The target is a PqqD family protein from Acholeplasma.

Target sequence: MKLKKDYILKTVAGEHIVVPIGVEATKFHGMITLNETGKFLFENLKEETTEEILIMKLLESYDVTPSRAKTDVDKFLGLLKKHNLFDN

Starting binder: NKKKDKKYRKLIDLLLFLIENYEDLDIDEFFEKLEKILPDFNKDDPYVKILFKVLYSVLQEKLDEAEKEGNEEEAKIYRKRLKRISEIYKQLRQ

Predicted complex (target, then binder):
């Protein structure tokens, strides 16, 4: 799975916002807010990856259980899929 | 529908402007622009929600800074602006 190139992450007063740039900015979708876990996962989607790799990166970087890491990654991926942020 | 696209373009442009310029924002000018476009939108619009969430957080951060510095004159201004945002948001309808 891989992110579309025309979306970036901005942090404004503690809010993490996925922001469209270029041509995507003329469309009415893809802007969402992310929590701290979502910010971390978004930053680790710059290259093509898998759910399993994202889970492993959470476990390596945070003191969380594997079950919680899977739940967080599933929620994050579901949110991005809902807003068509994946490049296929 | 070009008419719907044009209205959303204005909202998204305003939100992007906020994100890029929040540190030096002319808040009164921003409110004027916001109030002109908001009648075309409802409370449940996801971009309206993002805009108000970000705007509230920006003003709260400025208020917190003013209070930390003991600048009560500035703090009163930001409290009033935060109250205004809450009222504008509550008055939005579906």
């Amino acid at each position: 799975m891989k992110l579309k190139k025309d979306y970036i992450l901005k942090t404004v007063a503690g809010e993490h916002i996925v922001v469209p740039i270029g041509v995507e900015a003329t469309k009415f979708h893809g802007m969402i807010t992310l929590n701290e876990t979502g910010k971390f996962l978004f930053e680790n989607l710059k290259e093509e990856t898998t759910e399993e790799i994202l889970i492993m990166k959470l476990l390596e970087s945070y003191d969380v259980t594997p079950s919680r890491a899977k739940t967080d990654v599933d929620k994050f991926l579901g949110l991005l899929k809902k807003h068509n942020l994946f490049d296929n | 529908n070009k008419k719907k696209d044009k209205k959303y373009r204005k909202l998204i442009d305003l939100l992007l402007f906020l994100i890029e310029n929040y540190e030096d924002l002319d808040i009164d000018e921003f409110f004027e622009k916001l109030e002109k476009i908001l009648p075309d939108f409802n409370k449940d619009d996801p971009y309206v929600k993002i805009l108000f969430k970000v705007l509230y957080s920006v003003l709260q951060e400025k208020l917190d800074e003013a209070e930390k510095e003991g600048n009560e004159e500035e703090a009163k201004i930001y409290r009033k602006r935060l109250k205004r945002i809450s009222e504008i948001y509550k008055q939005l309808r579906q």

All structures and binding changes described here are predicted, not measured.

## Step 1

Problem: Does the binder variant D5P+E20N+V54R weaken or strengthen the predicted association with the target?

Solution: It weakens it greatly, and no reliable bound structure emerges. Binder V54, in helix 3, originally rests against target V12 and I17, a nonpolar patch that probably suits arginine poorly. Proline could also disturb helix 1, and asparagine cannot keep binder E20's salt bridge to target K10. The starting design remains the current lead.

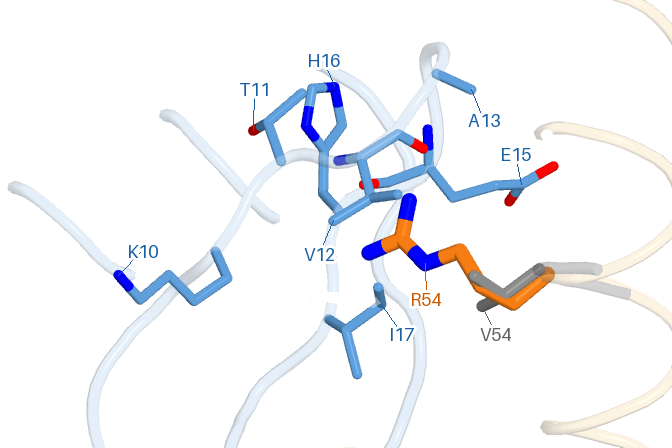
V54R overlaid on the earlier pose near target V12, E15 and I17, with the old side chain gray, the new one orange and target residues blue. In every panel, a dashed line is a polar contact in that particular model; some don't hold up in repeat predictions, and the text doesn't count them.

## Step 2

Problem: Would the binder be expected to bind better or worse after Y8L+L15I+I19P?

Solution: Worse. Binder I19 lies against target K10, V12 and I17, whereas proline holds no lasting contact and may bend helix 1. The binder shifts: its L8 reaches target H29, position 15 leaves target M31, and its Y22 leaves target V12. New contacts from binder D5 and L18 apparently cannot compensate.

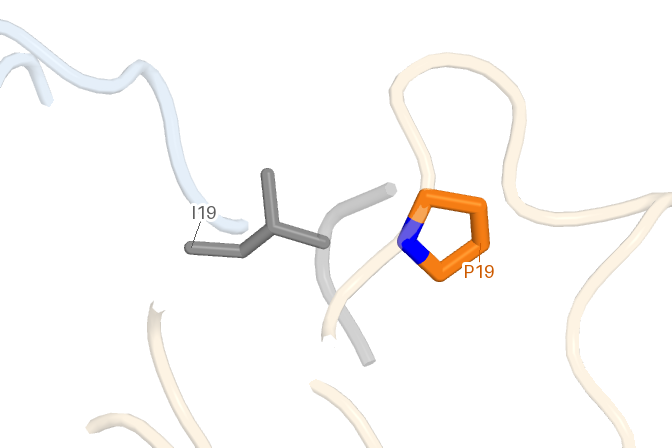
I19P with the old binder overlaid on the new pose and no target residue near enough to draw.

## Step 3

Problem: Does Y8F+K53Q+V58I enhance predicted binding?

Solution: No, it reduces binding. Binder F8 and I58 make fuller contact with target F28 and V12, respectively, although binder V54 loses V12. Binder Q53 hydrogen-bonds to target E15 but lacks lysine's salt bridge there and its hydrogen bond to target T33. Those losses may outweigh the added packing.

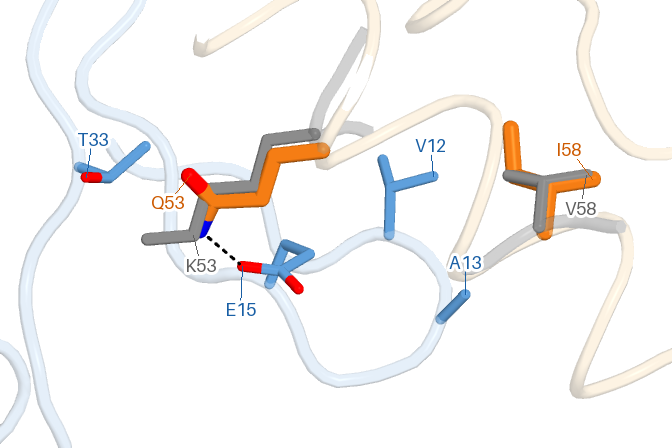
K53Q+V58I beside target V12, A13, E15 and T33.

## Step 4

Problem: Does D13Y+I19L leave predicted binding unchanged?

Solution: No, it falls sharply, and the binder cannot be placed with confidence. Binder D13 has no stable target contact, which casts suspicion on position 19. Leucine branches differently from isoleucine and may fit poorly against target V12 and I17, though D13Y could contribute.

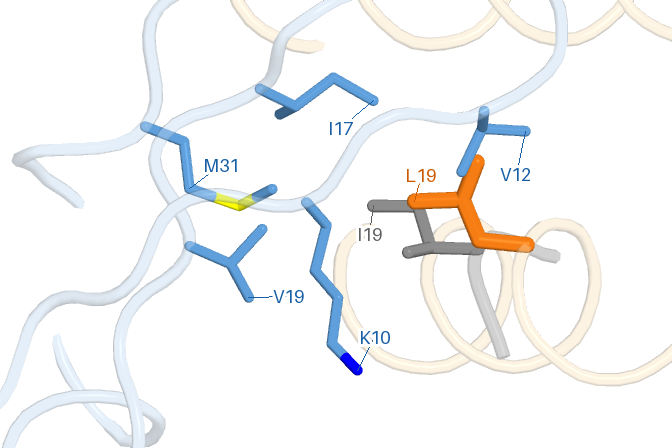
I19L overlaid on the earlier pose near target K10, V12 and I17.

## Step 5

Problem: Does Y8R+E20D weaken or strengthen the modelled association?

Solution: It does neither appreciably, so the current lead stays. Binder position 8 only grazes target F28 as either tyrosine or arginine. Binder D20 is shorter than glutamate but keeps the negative charge and the salt bridge to target K10.

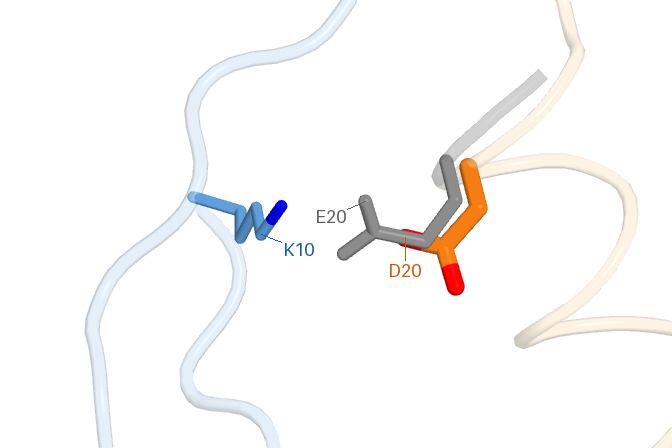
E20D beside target K10.

## Step 6

Problem: Would predicted binding be better or worse after D5K+I50V?

Solution: Worse. Binder position 5 still meets target F28, and position 50, in helix 3, still meets target M31 and T33. The contacts do not explain the decline; either the reversed charge or the lost methyl group could matter.

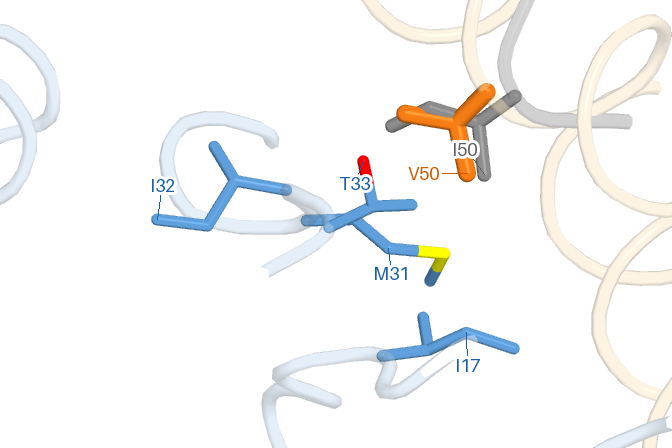
I50V near target I17, M31, I32 and T33.

## Step 7

Problem: Does K36E+E61Q enhance computed binding?

Solution: No, binding is essentially unaltered, and neither change is kept. Binder position 36, in helix 2, makes no lasting target contact with either charge. Binder Q61 leans on target A13 as glutamate does, a contact that should not need a charge.

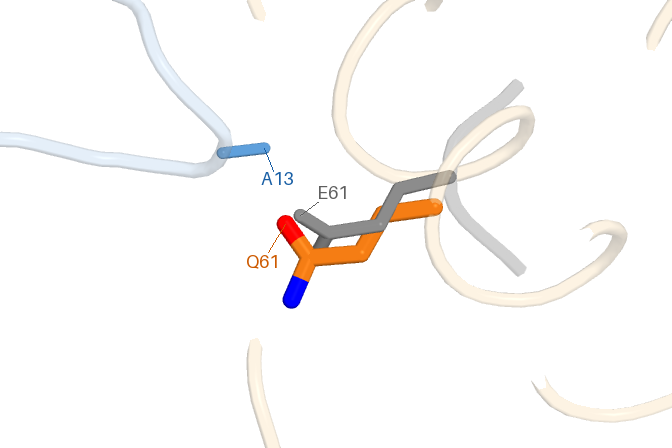
E61Q beside target A13.

## Step 8

Problem: Does Y8M+L16I leave predicted binding unchanged?

Solution: Yes, about unchanged, and the current lead stands. Binder M8 brushes target F28 much as tyrosine does. Binder I16 gives up leucine's faint contacts with target V19 and M31, which seem to contribute little.

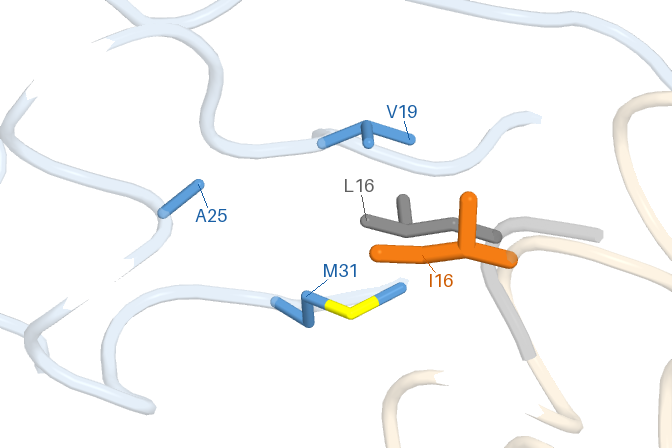
L16I near target V19, A25 and M31.

## Step 9

Problem: Does Y8M+I19Y+I50W weaken or strengthen the predicted association?

Solution: It weakens it severely, leaving no dependable model of the complex. Y8M is tolerated in step 8, so the new aromatic rings are likelier causes. They may be too bulky where binder I19 meets target V12 and I17, or where binder I50 meets target M31 and T33.

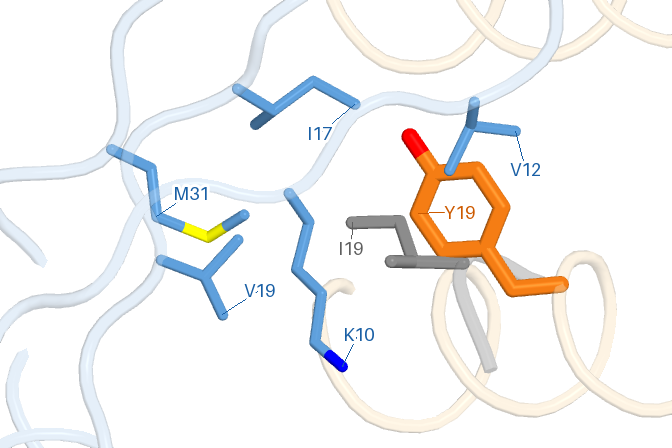
I19Y overlaid on the earlier pose near target K10, V12 and I17.

## Step 10

Problem: Would the binder be expected to bind better or worse after R9L+L16Q+I19K?

Solution: Much worse, and its placement becomes uncertain. Binder R9 and L16 only skim the target, while I19 is well engaged. Lysine there would bring a positive charge near target K10 and the nonpolar V12 and I17, a plausible penalty, though the three changes cannot be separated.

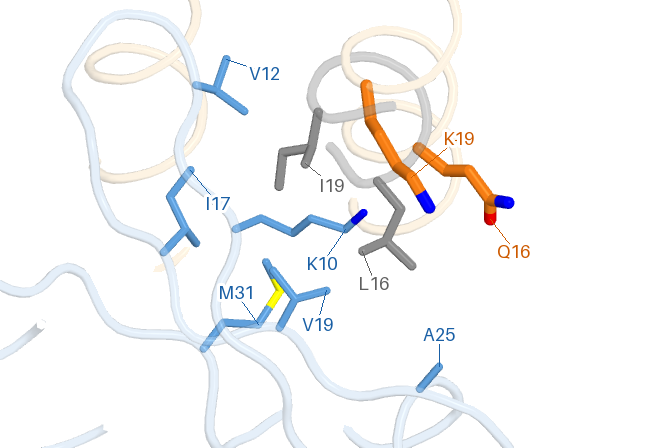
L16Q+I19K overlaid on the earlier pose near target K10, V12, I17, V19 and M31.

## Step 11

Problem: Does K4S+K53R enhance modelled binding?

Solution: No, binding is similar, so the current lead is retained. Binder S4 loses only a glancing contact with target F28. Binder R53 drops the hydrogen bond to target T33 but preserves the salt bridge to target E15. Together with step 3, this suggests that charge is what matters most here.

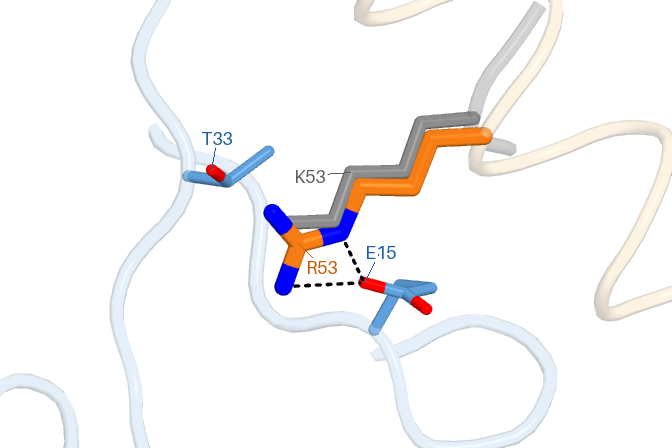
K53R beside target E15 and T33.

## Step 12

Problem: Does D5P+L16I leave predicted binding unchanged?

Solution: No, binding goes down. Binder P5 loses aspartate's contact with target F28, and binder I16 again falls out of touch with target V19 and M31. Since L16I is tolerated in step 8, proline is the likelier cause, perhaps also by unsettling the start of helix 1.

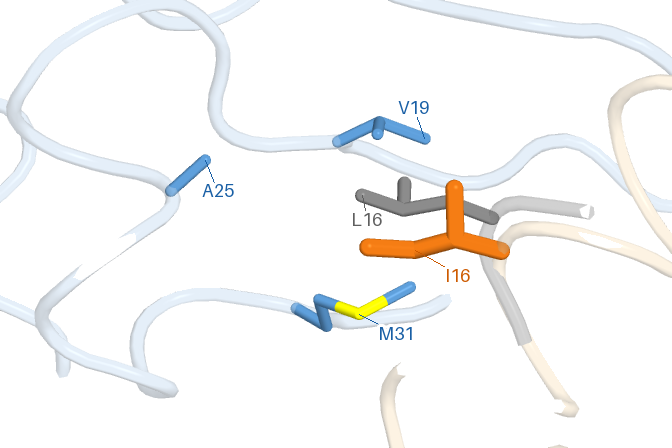
L16I with target V19, A25 and M31.

## Step 13

Problem: Does Y8M+I12Y weaken or strengthen the computed association?

Solution: It strengthens it, and this variant becomes the current lead. In helix 1, binder I12 rests on target F28. Tyrosine reaches farther, lying against target A25 and M31 and hydrogen-bonding to the backbone of target P20. A ring with a polar tip seems well suited to this mix of nonpolar side chains and accessible backbone.

Binder M8 and P46 now also press on target F28, while binder Y47 loses its hydrogen bond to that residue's backbone and gains packing against target G30. Step 8 hints that I12Y matters more than Y8M, but the two may cooperate.

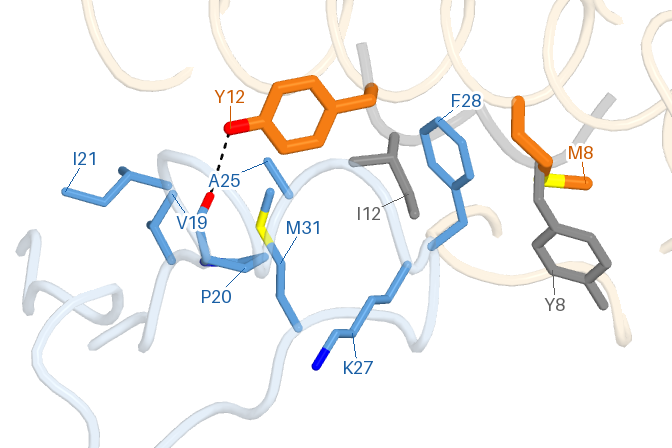
Y8M+I12Y near target P20, A25, F28 and M31.

## Step 14

Problem: Would predicted binding be better or worse after adding N1S+L15I+S57A?

Solution: Better, and all three changes join the current lead. Binder position 1 has no stable target contact before or after, and I15 keeps leucine's contact with target M31. Binder A57 loses serine's hydrogen bond to target E15 but still sits against it. Elsewhere, binder Y47 gains a hydrogen bond to the backbone of target H29, while the packing that binder P46 and Y47 gain in step 13 disappears. Alanine may stabilize helix 3, but the contacts single out no cause.

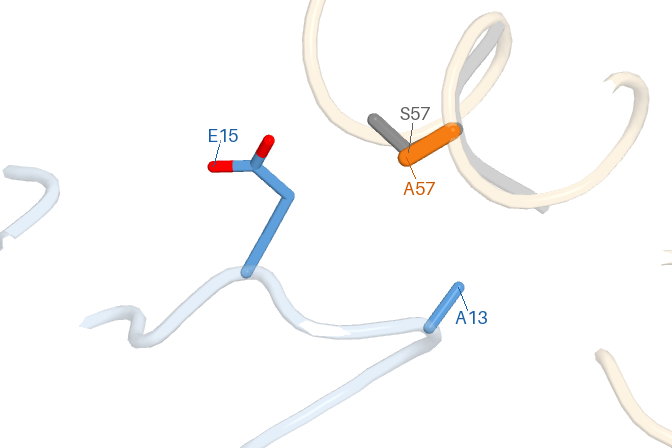
S57A beside target A13 and E15.

## Step 15

Problem: Does M8K+Y47F enhance predicted binding?

Solution: No, it greatly reduces binding. Binder K8 and F47 both still touch target F28. Lacking the hydroxyl, however, F47 in helix 3 loses the backbone hydrogen bond to target H29, along with packing against H29 and M31. Binder Y12 also loses its bond to target P20, although binder L16 gains contact with target M31. The tyrosine hydrogen bonds appear important, but M8K may share the blame.

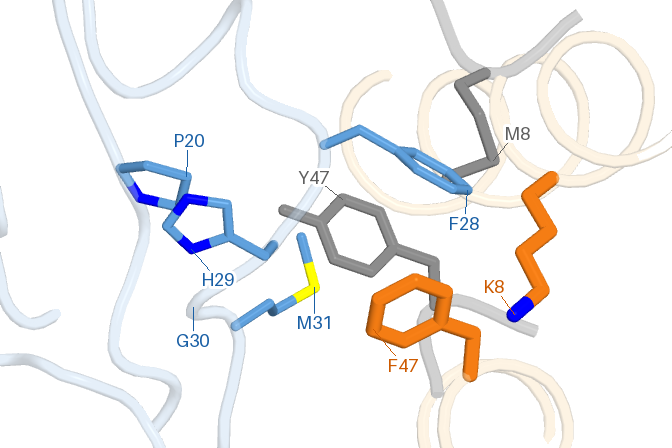
M8K+Y47F near target P20, F28, H29 and M31.

## Step 16

Problem: Does L16M+E20D+I50V leave modelled binding unchanged?

Solution: No, binding drops. Binder M16 gains contact with target V19, binder D20 forms a salt bridge to target K10 that the current lead lacks, and binder V50 touches target T33 as well as M31. Yet binder Y47 trades its hydrogen bond to target H29 for packing against target G30, which may cost more. I50V also features in the decline at step 6, suggesting that valine is too small.

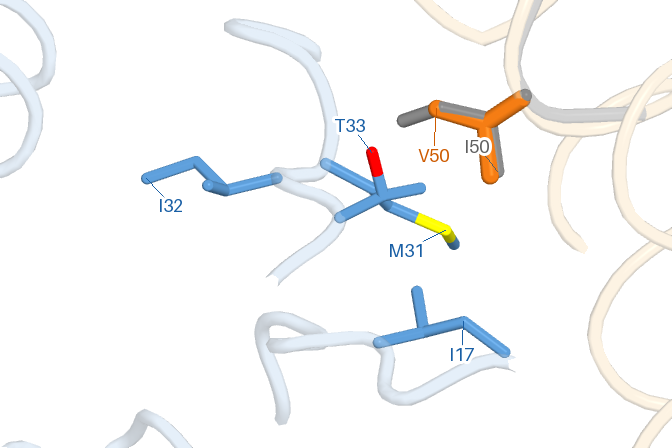
I50V with target I17, M31, I32 and T33.

## Step 17

Problem: Does Y22I+A57Q weaken or strengthen the predicted association?

Solution: It weakens it greatly, with no trustworthy bound arrangement. Binder Y22, in a loop, covers target V12, and isoleucine may not reach as far. Glutamine may also crowd the spot where binder A57 meets target E15. Either could be responsible.

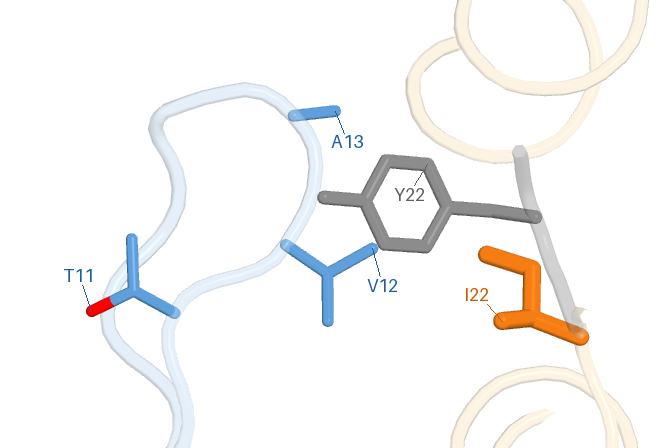
Y22I near target T11, V12 and A13.

## Step 18

Problem: Would the binder be expected to bind better or worse after E20R+I50A?

Solution: Far worse, and no convincing complex is predicted. Alanine removes most of the side chain that binder I50 sets against target M31, consistent with the declines in both valine variants. Binder E20 has no stable contact in the current lead, but arginine there could repel target K10.

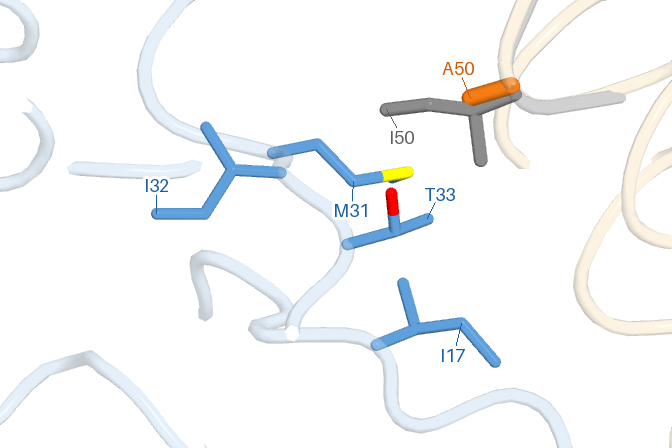
I50A overlaid on the earlier pose near target I17, M31, I32 and T33.

## The final design

The best design comes from step 14 and carries N1S+Y8M+I12Y+L15I+S57A. It is predicted to bind far better than the start, with a confidently modelled interface.

Final binder: SKKKDKKMRKLYDLILFLIENYEDLDIDEFFEKLEKILPDFNKDDPYVKILFKVLYAVLQEKLDEAEKEGNEEEAKIYRKRLKRISEIYKQLRQ

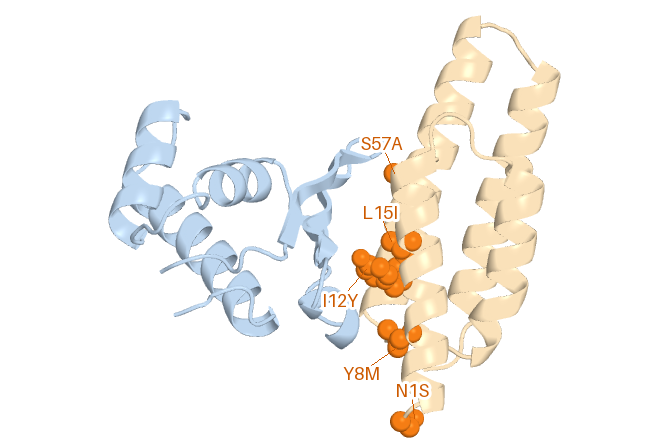
The final complex, with the target pale blue, the binder pale orange and side chains that differ from the start as orange spheres.

## What this target wants

The predictions favor nonpolar packing from binder helices 1 and 3, secured by a few polar bonds. Around target F28 and M31, they favor tyrosines at binder positions 12 and 47, which pack while hydrogen-bonding to the backbone of target P20 and H29. Binder M8, I15 and I50 fill out this patch.

Around target V12 and I17, the favored binder residues are the branched I19 and V54, with aromatic Y22 alongside. Target E15 is best matched by a positive charge at binder position 53, with a small alanine nearby at 57.

Because the changes come in groups, individual warnings are inferences. In the binder, the predictions argue against proline in helix 1, replacing I19, shrinking or enlarging I50, putting a charge at 54, and removing the hydroxyl of Y47.